# Designing a minibinder for a Rieske domain

The target is a Rieske domain-containing protein from Gammaproteobacteria, possibly one domain of a longer chain. Its binding site spans several strands, along with neighboring loops and helical turns.

Target sequence: MSMASNAERSEALEWFDIAGVDDIIPGTGAPARLGDKQIAVFRDKTNIYAIDNLDPFSDANVLSRGLLADMKGRICVASPVYKQHFCLKTGECLEDATVNVRAYPVTLRDERILVGIAE

Starting minibinder, 70 residues: MEIELADKEEQYELKKERYKEYLLEELEEREYDEFEVFEVFEEIAKKYGLVDDDEDLFYEVAVEVEEEMR

All structures and binding outcomes here come from computer prediction, with nothing measured in a lab. Each variant is compared with the working design, the best so far. Mutations always refer to the binder.

## 1. K15N and E25I

In binder helix 1, K15 rests against target T28, and E25 forms a salt bridge with target K83. Do K15N and E25I together push predicted affinity up or down?

Prediction: Down. The variant has no reliable placement and is dropped. Losing the salt bridge may matter, but neither mutation is tested alone.

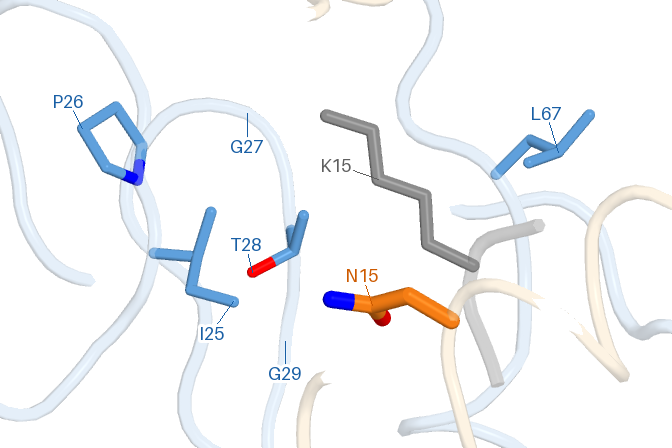
K15N near target T28 and L67, with the old side chain gray, the new one orange and target residues blue. These views use one predicted model apiece and draw its polar contacts as dashes; only those that persist from model to model count as bonds in the text.

## 2. V51I

Binder loop residue V51 touches target L68, A69 and D70, with a backbone hydrogen bond to L68. Does V51I tend to improve or spoil modelled binding?

Prediction: It seems to do neither. Isoleucine keeps the same contacts, so its extra carbon apparently adds little. V51 stays.

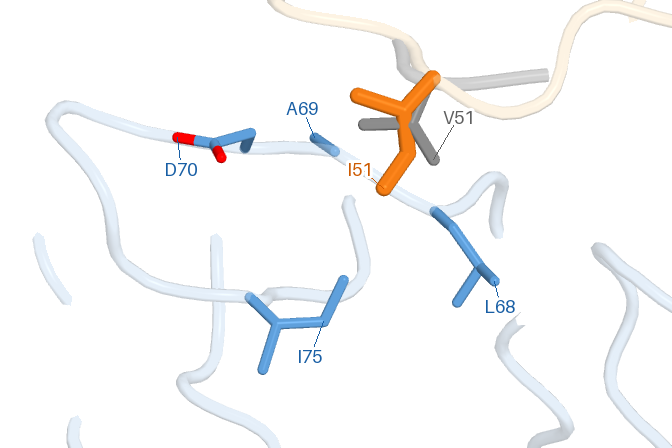
V51I beside target L68, A69 and D70.

## 3. L50M

The adjacent binder residue, L50, lies against target L67. What is the expected effect of L50M on binding?

Prediction: Essentially none. Methionine, also hydrophobic, still meets L67, although binder E2, E4 and A6 lose contacts elsewhere. L50 stays.

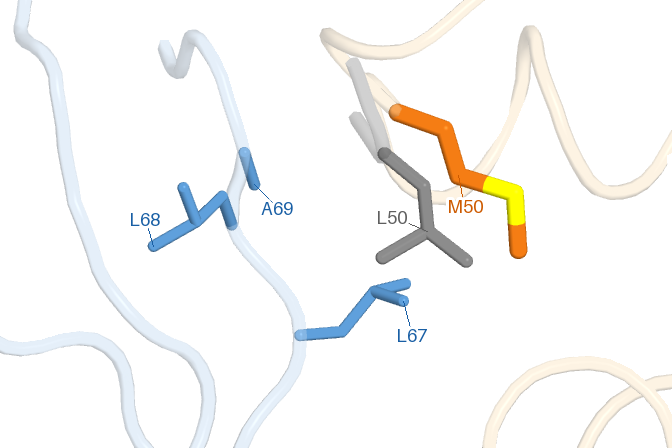
L50M beside target L67.

## 4. Q11S

Q11, in binder helix 1, hydrogen-bonds to the backbone of target D23 and I25 and touches I25 and A30. What does Q11S mean for predicted target engagement?

Prediction: Probably weaker engagement, with no dependable pose. Serine is likely too short to reach the same backbone atoms. Q11 stays.

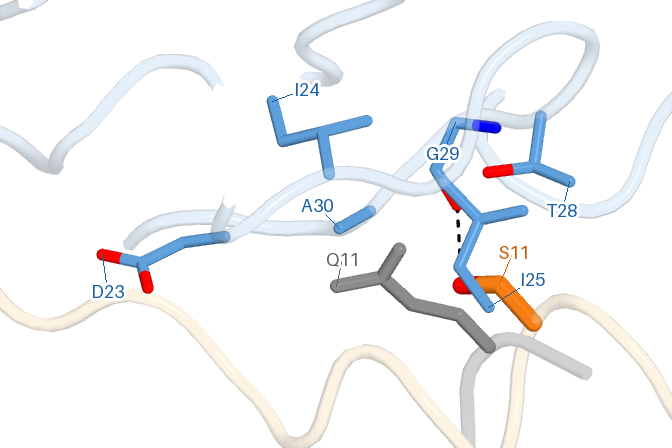
Q11S near target D23, I25 and A30.

## 5. L5I

L5, in the binder's N-terminal loop, contacts target D23, A30 and A32. Does L5I strengthen or weaken the modelled complex?

Prediction: It does neither. Isoleucine touches target A19, I24, A30 and A32, suggesting that this greasy patch accepts either shape. L5 stays.

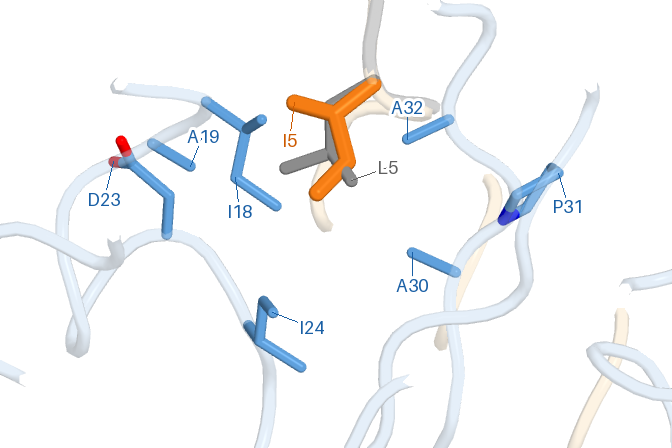
L5I among target A19, I24, A30 and A32.

## 6. K15V

Binder K15 leans on target T28. Does K15V push predicted affinity up or down?

Prediction: Neither direction, it seems. Valine still touches T28, while contacts shift along the binder's N-terminus. The positive charge appears dispensable, but the mutation is not adopted.

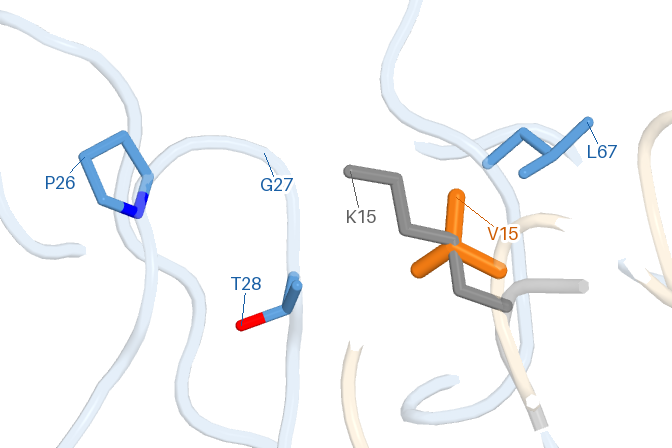
K15V beside target T28.

## 7. M1Q

The binder's first residue sits against target F16 and L34. Does M1Q tend to improve or spoil modelled binding?

Prediction: It tends to improve it. Glutamine touches the same residues, while binder E2, E4 and A6 lose contacts, so the contacts do not explain the gain. M1Q joins the working design.

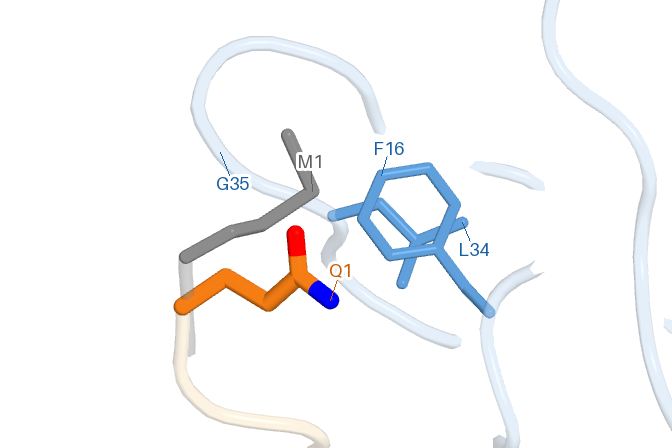
M1Q beside target F16 and L34.

## 8. V51K

Binder V51 lies along target L68, A69 and D70. What is the expected effect of V51K on binding?

Prediction: It is expected to enhance binding. Lysine keeps those contacts and the backbone bond, reaches target I75 and forms a salt bridge with target D44. That charge pairing, unavailable to valine or isoleucine, is the likely benefit. V51K is kept.

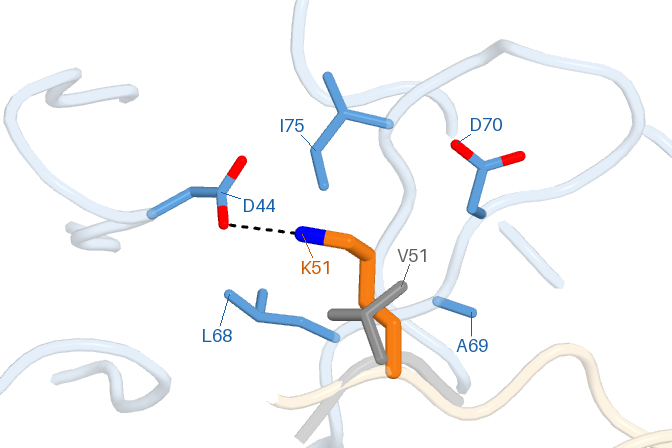
V51K with target D44, L68, A69, D70 and I75.

## 9. Y22E and L50F

Y22, in binder helix 1, touches target L67 and K83, and binder L50 also meets L67. What do Y22E and L50F mean for predicted engagement?

Prediction: Probably much weaker engagement. No trustworthy pose emerges, and both are discarded. Glutamate may suit the hydrophobic L67 poorly, or phenylalanine may crowd it; the two effects cannot be separated.

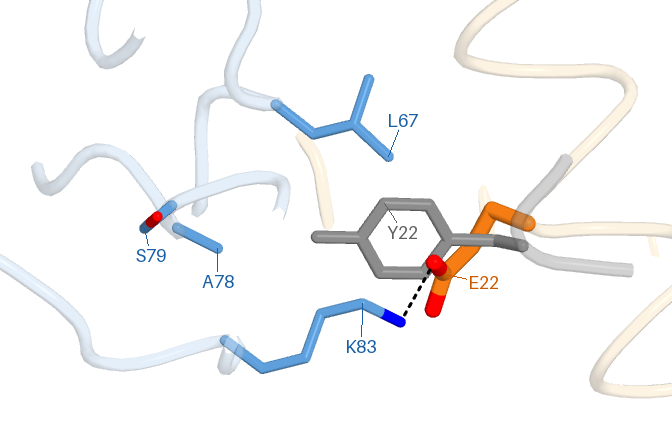
Y22E near target L67 and K83.

## 10. K8M and K15P

Binder K8, near the start of helix 1, hydrogen-bonds to the backbone of target D22 and touches D23 and I25. Binder K15 now bonds to the backbone of target P26 and touches G27 and T28. Do K8M and K15P strengthen or weaken the modelled complex?

Prediction: They weaken it greatly, leaving its arrangement uncertain. A mid-helix proline could break helix 1, though K8M may also contribute. Neither is kept.

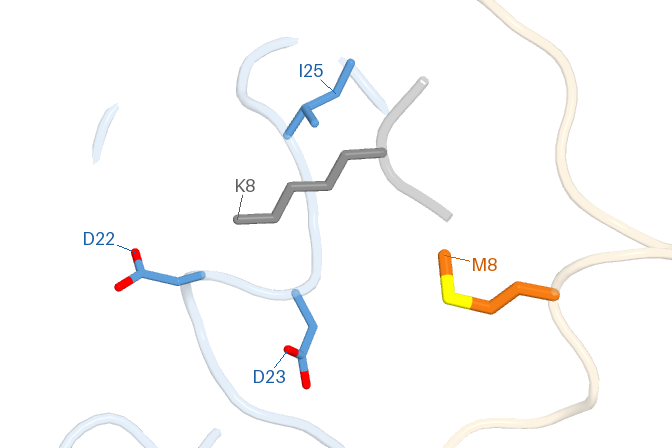
K8M near target D22, D23 and I25, with the variant overlaid on the earlier design's pose.

## 11. K8P

Binder K8 still meets target D22, D23 and I25. Does K8P push predicted affinity up or down?

Prediction: Up. Proline only grazes I25, but binder R18 and Y22 gain hydrogen bonds to the backbone of target S64 and L67, respectively. Proline often suits a helix's first turn and may help seat this one. K8P is carried forward.

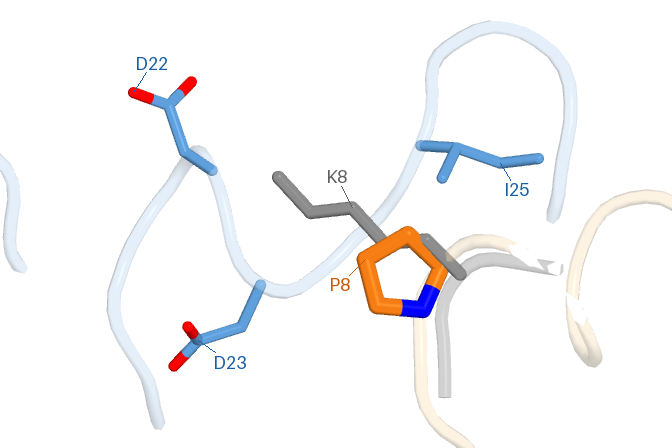
K8P near target D22, D23 and I25.

## 12. P8F

Binder P8 makes only glancing contact with target I25. Does P8F tend to improve or spoil modelled binding?

Prediction: It tends to spoil it badly. Phenylalanine touches target D22, D23 and I25, but binder L5 loses target A30 and binder Y22 loses its bond to target L67. The bulky ring may displace the helix. P8 stays.

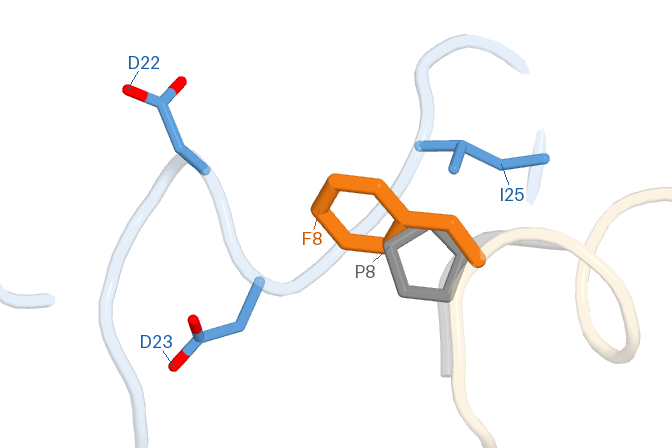
P8F beside target D22, D23 and I25.

## 13. Y22F and E25D

Binder Y22 now hydrogen-bonds to the backbone of target L67, A78 and S79 and touches L67, P80 and K83. Binder E25 pairs with K83. What is the expected effect of Y22F with E25D?

Prediction: They are expected to enhance binding. F22 gives up the hydrogen bonds and nestles against L67, A78 and K83. D25 keeps the salt bridge, and binder E26 also pairs with K83. Better enclosure of that lysine may explain the gain, though neither mutation can be credited alone. Both are kept.

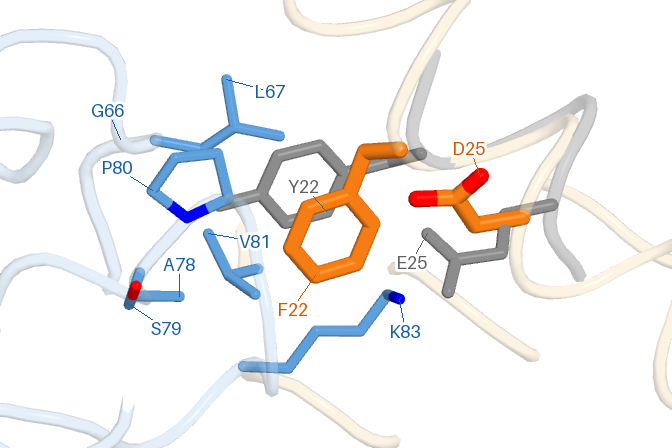
Y22F and E25D near target L67, A78 and K83.

## 14. R18T

R18, in binder helix 1, hydrogen-bonds to the backbone of target G29 and S64 and lies against R65. What does R18T mean for predicted engagement?

Prediction: Probably much weaker engagement. Threonine bonds to the R65 backbone and touches target L67 and P80, while binder L5, Y12 and K15 lose contacts around target I24 to P26. It likely lacks the reach to bridge G29 and S64. R18 stays.

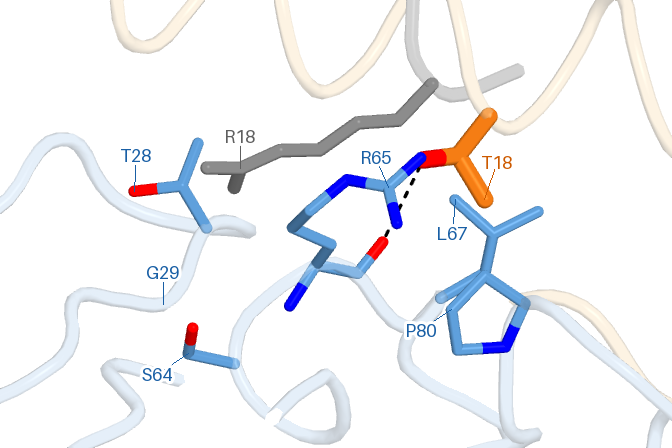
R18T among target G29, S64, R65, L67 and P80.

## 15. K51L

Binder K51 pairs with target D44, sits near the like-charged K45 and follows L68 to D70, bonding to the L68 backbone. Does K51L strengthen or weaken the modelled complex?

Prediction: It weakens it. Leucine still touches L68 to D70 but loses the salt bridge and backbone bond. Lysine's pairing with D44 apparently outweighs any repulsion from K45, and K51 stays.

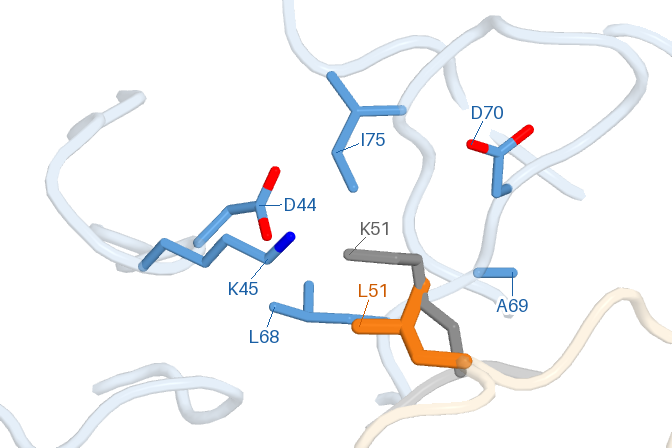
K51L near target D44, K45 and L68 to D70.

## 16. L5D

Binder L5 now rests on target D23, I24 and A30. Does L5D push predicted affinity up or down?

Prediction: Far down. Aspartate holds no lasting contact, and binder I3 and E4 lose their hold on target A30 and P31, respectively. A negative charge probably fits poorly on a greasy patch beside D23. L5 stays.

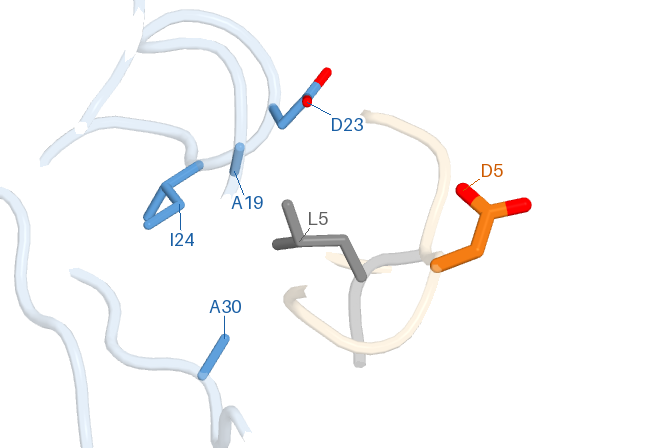
L5D near target D23, I24 and A30.

## What this target wants from a binder

The best design comes from variant 13 and carries M1Q, K8P, Y22F, E25D and V51K. Its interface is confidently modelled, and its predicted binding is far better than the starting design's.

Final sequence: QEIELADPEEQYELKKERYKEFLLDELEEREYDEFEVFEVFEEIAKKYGLKDDDEDLFYEVAVEVEEEMR

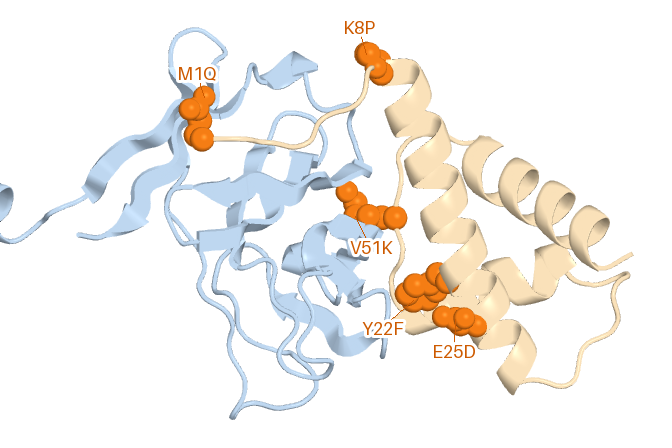
The final complex, with the target pale blue, the binder pale orange and side chains that differ from the start as orange spheres.

At the binder's N-terminus, the predictions favor glutamine over methionine at position 1, and leucine or isoleucine at 5 against target I24 and A30. In helix 1 they favor proline at 8 and long side chains that reach the target backbone, Q11 and R18. They also favor F22 together with D25, placing a ring against target L67 and an acid beside target K83.

In the later binder loop, position 50 accepts leucine or methionine against target L67, and position 51 does best with lysine reaching target D44.

The predictions argue against aspartate at 5, phenylalanine at 8, short side chains at 11 or 18, and trading away the charge at 51. Proline at 15, glutamate at 22 and isoleucine at 25 are also suspect, though each appears only in a double mutant.